# Fitting a nanobody to a single-stranded DNA-binding protein

A surface that mixes aromatic rings with charged side chains poses a double problem: a binder must cover the nonpolar patches while compensating polar groups for the water they lose. The target here, a single-stranded DNA-binding protein, presented such a surface across its strands, loops and a helix. All structures and effects on binding came from computer prediction, with none measured experimentally.

Target sequence: MWGQTLQIGHIGEPEARTNGSGKTYVRFGINMAKKSGDEPMWLNCILGGRFAEVMKDRLKRGQLVFVEGELSFRKADNGTVYTNLMVDTCRILRDPRSAGAADDGDDKVEFPF

Starting nanobody sequence: EVQLVESGGGLVQPGGSLRLSCAASGFLSYIRRLSWVRQAPGKGLEWVATILLVYGYKDYVDSVQGRFTISRDNAKKSLYLQMNSLRAEDTAVYYCARIGKNPEDGTIEVLKRGQGTLVTVSS

Computed backbone of the complex, before any changes:
């Protein structure tokens, strides 16, 4: 099965991590909540390789981003299915609120539709 | 469906060079990344290089960094691997591939590949 997923949304706190081979990757959630007041609905996004090295210092909590990539599903031993978007394209569309915003952020973003 | 056909393998002395080609055909408009993987005799598959087609970012396994260059020619629908300063340990069947690579643990899954082209580096 092959498919591309496109999403626009505000991101949570990006986390740069190092895998067992010493290579950097970046994880972040993109909020898919449909309207203000709903619980956040996070899609996990993962960037790897050189792309991650470029983006690790540019992605910031609260940015509005466009992502495109392939969904990956992994089933844990306990039956839980983890869904990740393996990102091929990431464009920062808008920066976060000005300095002084709370760490948790109070931004919920609703997209029309 | 996508079809991938590799060529350019052969016998080469240590320190020599080869250029591998991969001709892509079929349903290409959604492809966002392409890779080279290789399989040495008696070993599992090893990821070699990937190019992100939108940005042109290139990634290489450490053992080939600085010696190999992945590139593409969109007009010819072709992917290339320029291999310089070849070593005996580069001996393998090389495949042009679509892969899923988990950046957290480095595992790869080959989603589509060609038939492969043999590179032998030997005196």
């Amino acid at each position: 099965m092959w498919g591309q997923t496109l999403q626009i949304g505000h991101i949570g706190e990006p986390e740069a991590r190092t895998n067992g081979s010493g290579k950097t990757y970046v994880r972040f959630g993109i909020n898919m909540a449909k309207k203000s007041g709903d619980e956040p609905m996070w899609l996990n996004c993962i960037l790897g390789g050189r792309f991650a090295e470029v983006m690790k210092d540019r992605l910031k909590r609260g940015q509005l981003v466009f992502v495109e990539g392939e969904l990956s599903f992994r089933k844990a031993d306990n039956g839980t299915v983890y869904t990740n978007l393996m990102v091929d394209t990431c464009r920062i569309l808008r920066d976060p609120r000005s300095a002084g915003a709370a760490d948790d952020g109070d931004d919920k973003v609703e997209f029309p539709f | 469906e996508v079809q991938l056909v590799e060529s350019g393998g052969g016998l080469v002395q240590p320190g020599g060079s080869l250029r591998l080609s991969c001709a892509a055909s079929g349903f290409l408009s959604y492809i966002r990344r392409l890779s080279w993987v290789r399989q040495a005799p008696g070993k599992g598959l090893e990821w070699v290089a990937t190019i992100l087609l939108v940005y042109g970012y290139k990634d290489y396994v450490d053992s080939v960094q600085g010696r190999f260059t992945i590139s593409r020619d969109n007009a010819k629908k072709s992917l290339y691997l320029q291999m310089n300063s070849l070593r005996a340990e580069d001996t393998a069947v090389y495949y042009c591939a679509r892969i899923g690579k988990n950046p957290e643990d480095g595992t790869i899954e080959v989603l589509k590949r060609g038939q492969g082209t043999l590179v032998t580096v030997s005196s």

Each trial made one substitution in the reference, meaning the best design so far, which at first was the starting nanobody. Its three binding loops are called CDR1, CDR2 and CDR3.

## Trial 1: L to N at position 52

In CDR2, L52 rested against F51 on the target's helix. The asparagine variant was predicted to bind much more weakly, and no reliable pose emerged. Trading a nonpolar contact for a polar amide may have been more than this particular reference could tolerate.

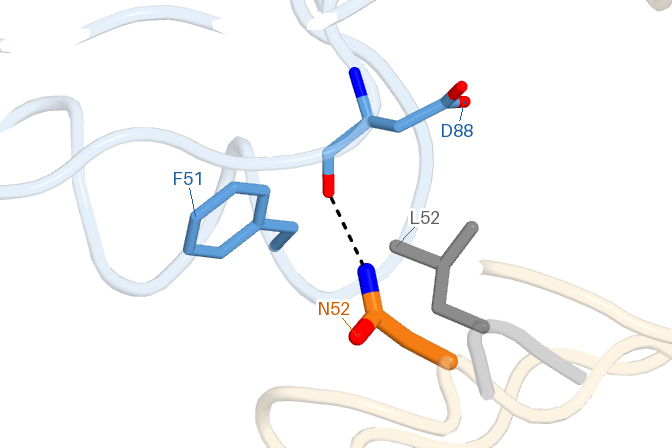
L to N at position 52 near target F51 and D88, with the old side chain gray, the new one orange and target residues blue. Dashes in these pictures mark polar contacts in a single prediction; a bond that most other predictions lack is treated as absent in the text.

## Trial 2: R to H at position 98

R98 in CDR3 lay against target W2 and formed a salt bridge with target E70. With histidine, predicted binding was far weaker and the complex uncertain. Shorter and mostly uncharged, histidine probably could not serve both partners.

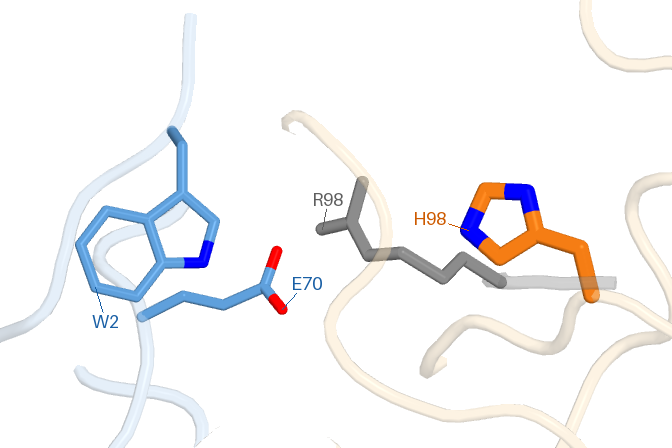
R to H at position 98, beside target W2 and E70.

## Trial 3: E to D at position 104

The CDR3 residue E104 touched the target's Y25, R27 and I46, pairing its charge with R27. Aspartate weakened predicted binding sharply and left no trustworthy pose. Since the charge was preserved, the likely cost was the reach lost with one methylene group.

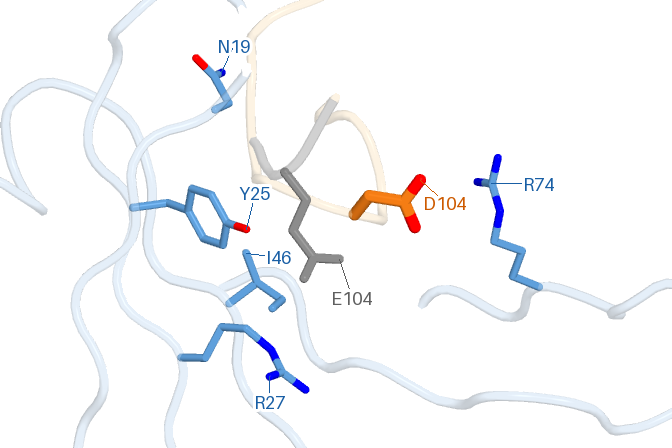
E to D at position 104, with target Y25, R27 and I46.

## Trial 4: R to Y at position 33

From CDR1, R33 made a salt bridge to target D88 and a hydrogen bond to the backbone of target V87. The tyrosine variant was predicted to bind far more weakly. Its placement was unresolved, but a neutral ring was presumably a poor replacement for a cation beside an acid.

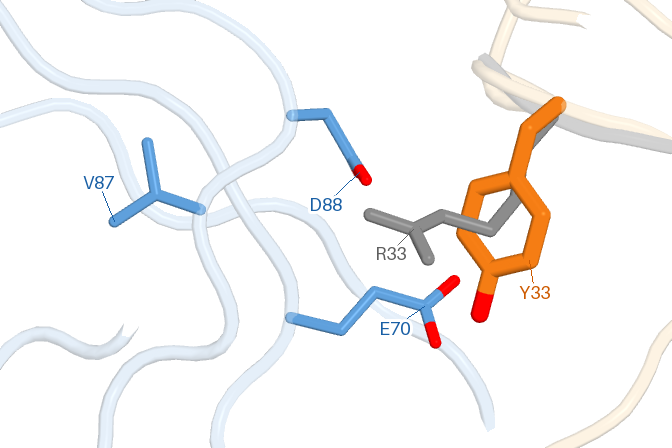
R to Y at position 33, overlaid on the reference pose near target E70, V87 and D88.

## Trial 5: T to D at position 107

T107 in CDR3 had no persistent contact with the target. Predicted binding fell steeply with aspartate, and the nanobody could not be placed reliably. The contacts did not explain this loss.

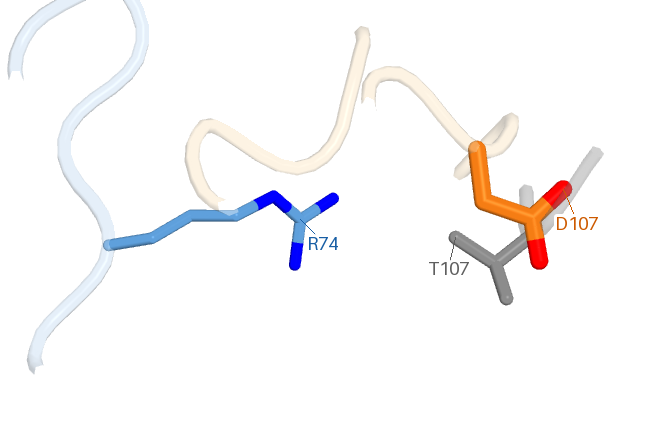
T to D at position 107, overlaid on the reference pose near target R74.

## Trial 6: Y to R at position 57

Y57 in CDR2 nestled against R50, F51 and V54 of the target's helix. With arginine, the nanobody was predicted to bind much more weakly. No dependable pose resulted, though losing the ring and bringing a positive charge near target R50 were both plausible costs.

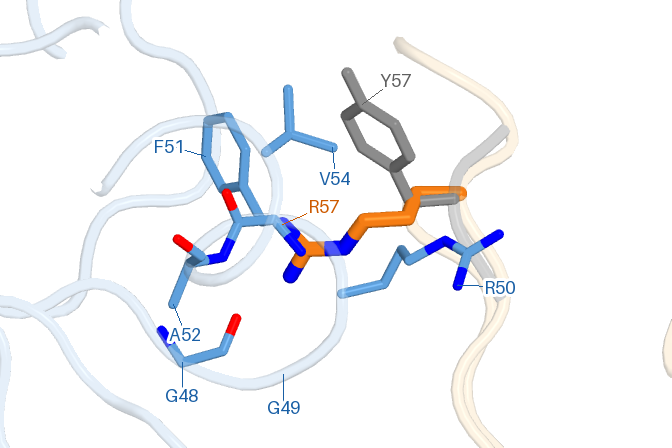
Y to R at position 57, superimposed on the reference pose by target R50, F51 and V54.

## Trial 7: Y to F at position 57

This substitution removed only the hydroxyl from the same helix-facing tyrosine. Predicted binding was far weaker, with no settled pose. The hydroxyl apparently mattered, although the reference showed no hydrogen bond that would explain why.

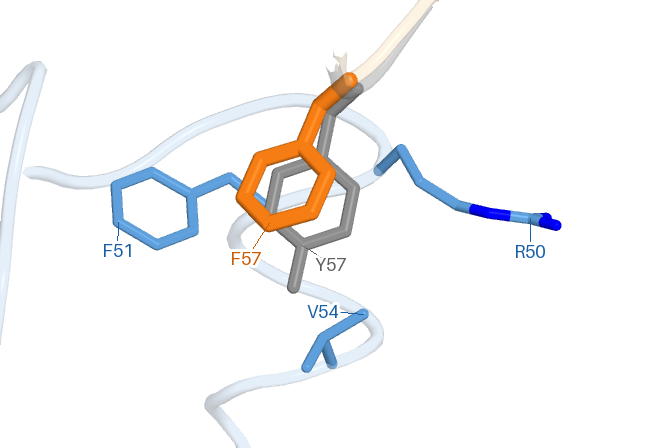
Y to F at position 57, overlaid on the reference pose with target R50, F51 and V54.

## Trial 8: G to Y at position 106

G106 in CDR3 only grazed target N19. Tyrosine gave a variant predicted to bind much more weakly, whose position on the target was unclear. A bulky ring may have been hard to accommodate in this part of the loop.

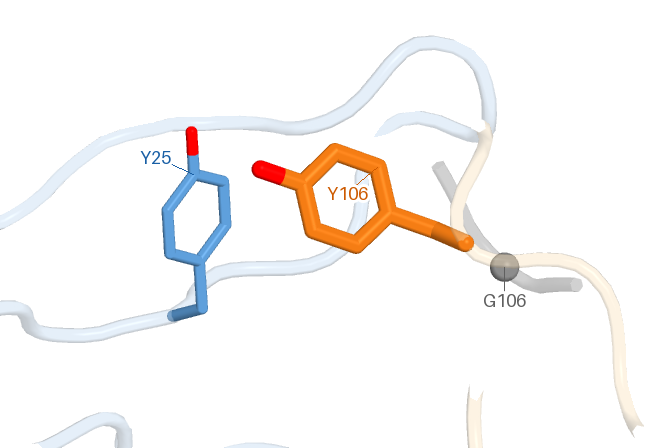
G to Y at position 106, superimposed on the reference pose near target Y25.

## Trial 9: Y to A at position 57

Alanine reduced the side chain that met target R50, F51 and V54 to a methyl group. Predicted binding dropped greatly, and no convincing complex formed. Lost packing probably contributed, and like the other replacements here, alanine lacked tyrosine's combination of ring and hydroxyl.

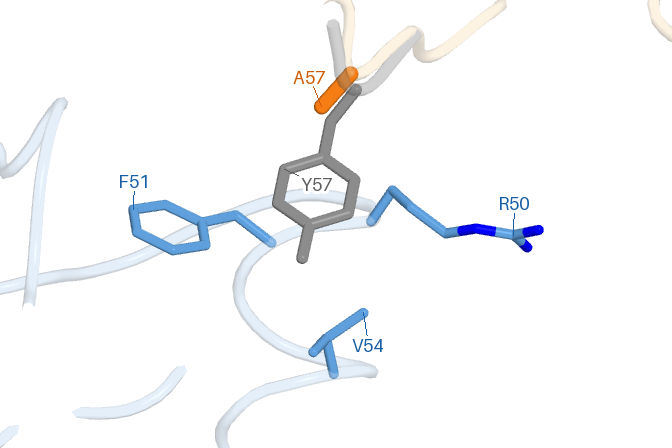
Y to A at position 57, laid onto the reference pose beside target R50, F51 and V54.

## Trial 10: Y to D at position 30

Y30 in CDR1 leaned on target W2. The aspartate variant was predicted to bind far more weakly, so the starting design remained the reference. Without a reliable pose the cause was uncertain, but a carboxylate may have been unfavorable beside the indole ring.

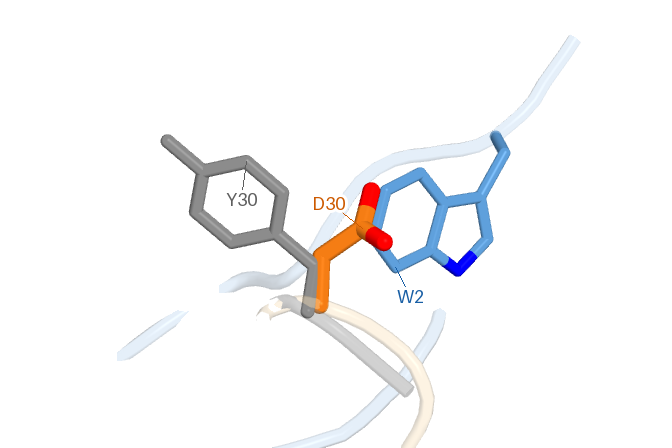
Y to D at position 30, overlaid on the reference pose at target W2.

## Trial 11: P to W at position 103

P103 in CDR3 touched the target's Y25, I46, L47 and G48, while its backbone hydrogen-bonded to target N19. The tryptophan variant was predicted to bind more tightly and became the reference.

W103 kept the backbone bond and lay against target K23, G48 and G49. The backbone of nanobody Y60 also gained a hydrogen bond to that lysine. Glycines leave the main chain exposed, which probably offered a good resting surface for a broad, flat ring.

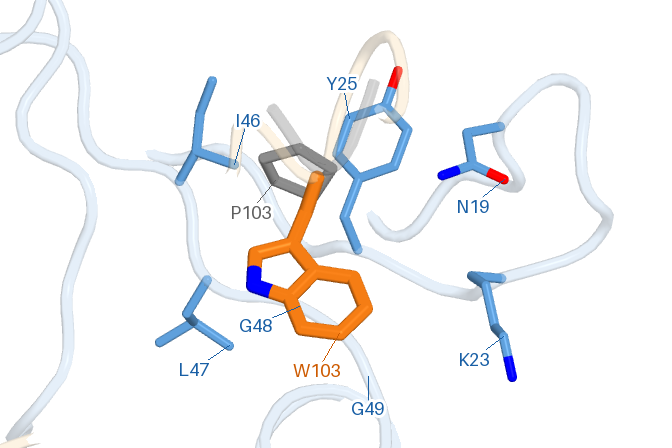
P to W at position 103, among target N19, K23, Y25, G48 and G49.

## Trial 12: G to D at position 106

In the reference carrying W103, nanobody G106 made no lasting target contact. Aspartate tightened predicted binding and was carried forward.

D106 hydrogen-bonded to target N19 and S21, including the S21 backbone, and nanobody L52 gained contact with target D88. A compact hydrogen-bond acceptor seemed to suit this polar target loop. Tyrosine had been tried in a different reference, so the two were not strictly comparable.

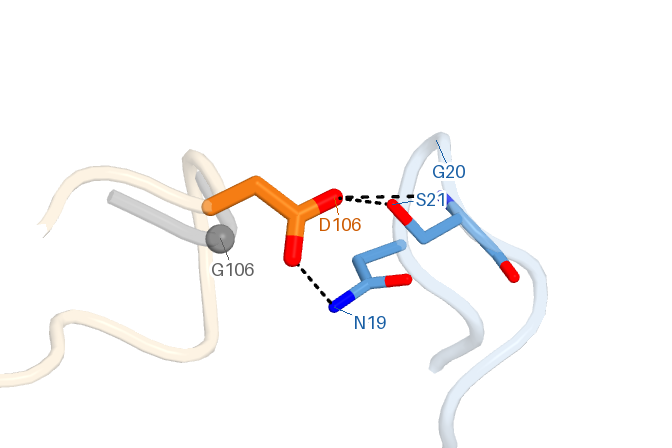
G to D at position 106, beside target N19, G20 and S21.

## Trial 13: G to L at position 100

G100, also in CDR3, lacked a steady partner on the target. With leucine, the nanobody was predicted to bind more tightly, and this variant took over as the reference.

L100 settled against target S72 and M86, probably filling unused space with nonpolar surface. Meanwhile, nanobody R33 exchanged a salt bridge to target E70 for a hydrogen bond to the target's V87 backbone.

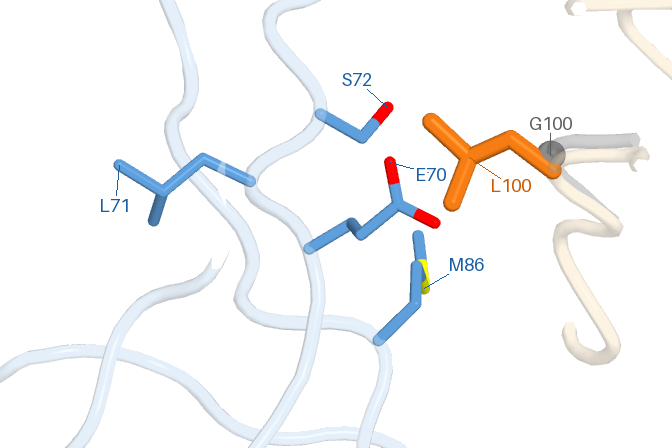
G to L at position 100, with target E70, L71, S72 and M86.

## Trial 14: Y to S at position 30

Serine replaced the CDR1 ring that rested on target W2. Predicted binding was essentially unchanged, and the reference kept tyrosine. S30 still touched W2 and added a hydrogen bond to it, suggesting that a small neutral residue could do comparable work in this background.

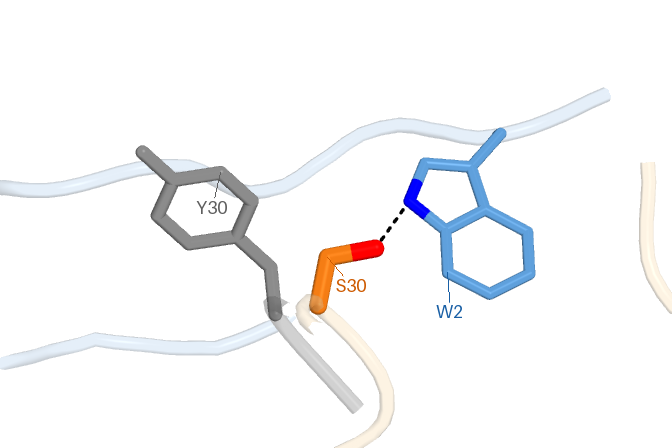
Y to S at position 30, next to target W2.

## Trial 15: E to Q at position 104

Nanobody E104 now contacted target Y25 and formed a salt bridge with target R27. The glutamine variant was predicted to bind about as tightly and was not adopted.

Q104 hydrogen-bonded to R27 and touched target Y25 and I46, while nanobody D106 lost its bond to the target's S21 backbone. Together with the aspartate trial, this suggested that length mattered more than charge, although the references differed.

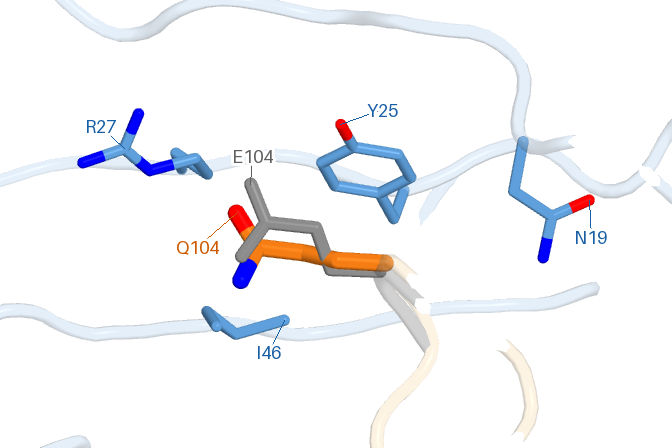
E to Q at position 104, near target Y25, R27 and I46.

## Trial 16: R to M at position 98

Nanobody R98 still engaged both W2 and E70 on the target. Methionine made predicted binding far weaker and was set aside.

M98 held no stable target contact. Elsewhere, nanobody L111 met target W2, nanobody W103 traded target K23 for I46, and nanobody D59 lost target G49. As with histidine, the likely problem was the absence of a long cation able to reach both ring and acid.

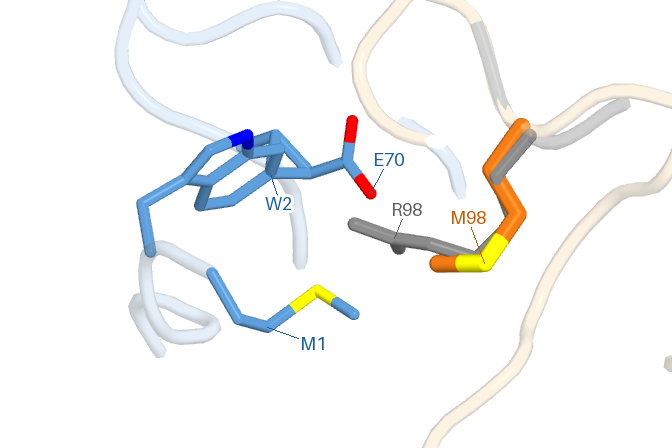
R to M at position 98, with target M1, W2 and E70.

## Trial 17: L to N at position 52

In the reference carrying L100, W103 and D106, nanobody L52 touched target F51 and D88. The asparagine variant was predicted to bind more tightly and became the reference.

N52 gave up that packing for a hydrogen bond to the D88 backbone. Nanobody R33 regained its salt bridge to target E70 and released the target's V87 backbone. The same substitution had been strongly unfavorable in trial 1. Hydrogen bonds demand precise geometry, so perhaps the altered CDR3 held the nanobody where the amide could find its partner.

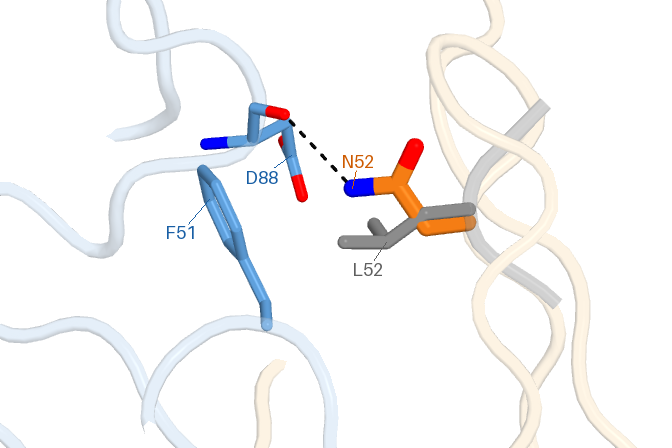
L to N at position 52, beside target F51 and D88.

## Trial 18: I to A at position 31

I31 in CDR1 sat against target W2. Alanine left predicted binding about the same, and the reference retained isoleucine. A31 only brushed W2, implying that the larger side chain had contributed little.

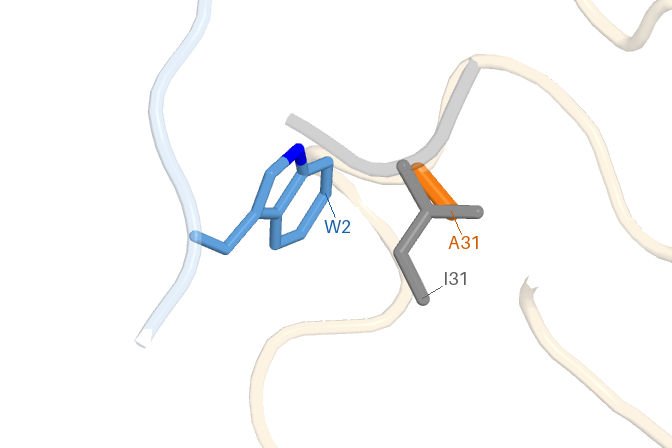
I to A at position 31, near target W2.

## The resulting design

The best design overall came from trial 17 and was predicted to bind far more tightly than the start. It combined L to N at position 52, G to L at position 100, P to W at position 103 and G to D at position 106.

Final nanobody sequence: EVQLVESGGGLVQPGGSLRLSCAASGFLSYIRRLSWVRQAPGKGLEWVATINLVYGYKDYVDSVQGRFTISRDNAKKSLYLQMNSLRAEDTAVYYCARILKNWEDDTIEVLKRGQGTLVTVSS

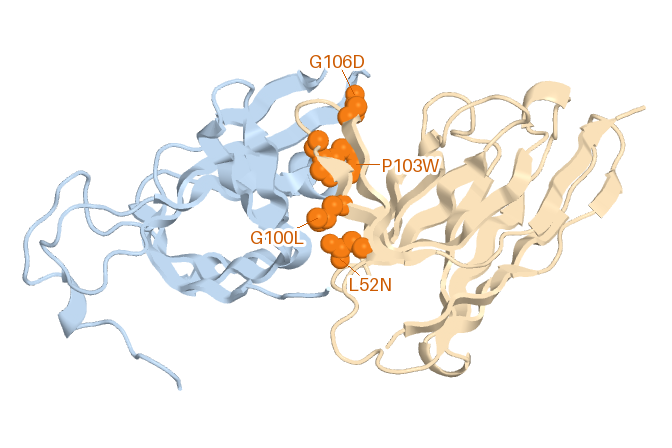
The whole final complex, with the target pale blue, the nanobody pale orange and side chains that differ from the start as orange spheres.

## What this target wanted from a binder

The predictions favored arginines at nanobody positions 33 and 98, facing the target's acidic strands and, for R98, target W2. They also favored tyrosine at position 57 against the helix, and a polar side chain of glutamate's length at position 104 to reach target R27.

In CDR3, modelled binding benefited from an aliphatic side chain at position 100, a broad aromatic at 103 and a small acceptor at 106. Asparagine at position 52 was favored only in the design that already had those three. In the later references, nanobody positions 30 and 31 tolerated smaller neutral residues.

The predictions argued against replacing either arginine or Y57, shortening the side chain at 104, or placing tyrosine at 106 or aspartate at 30 or 107. Most of those warnings came from the starting design alone, and position 52 showed how much a substitution's predicted effect could depend on the rest of the interface.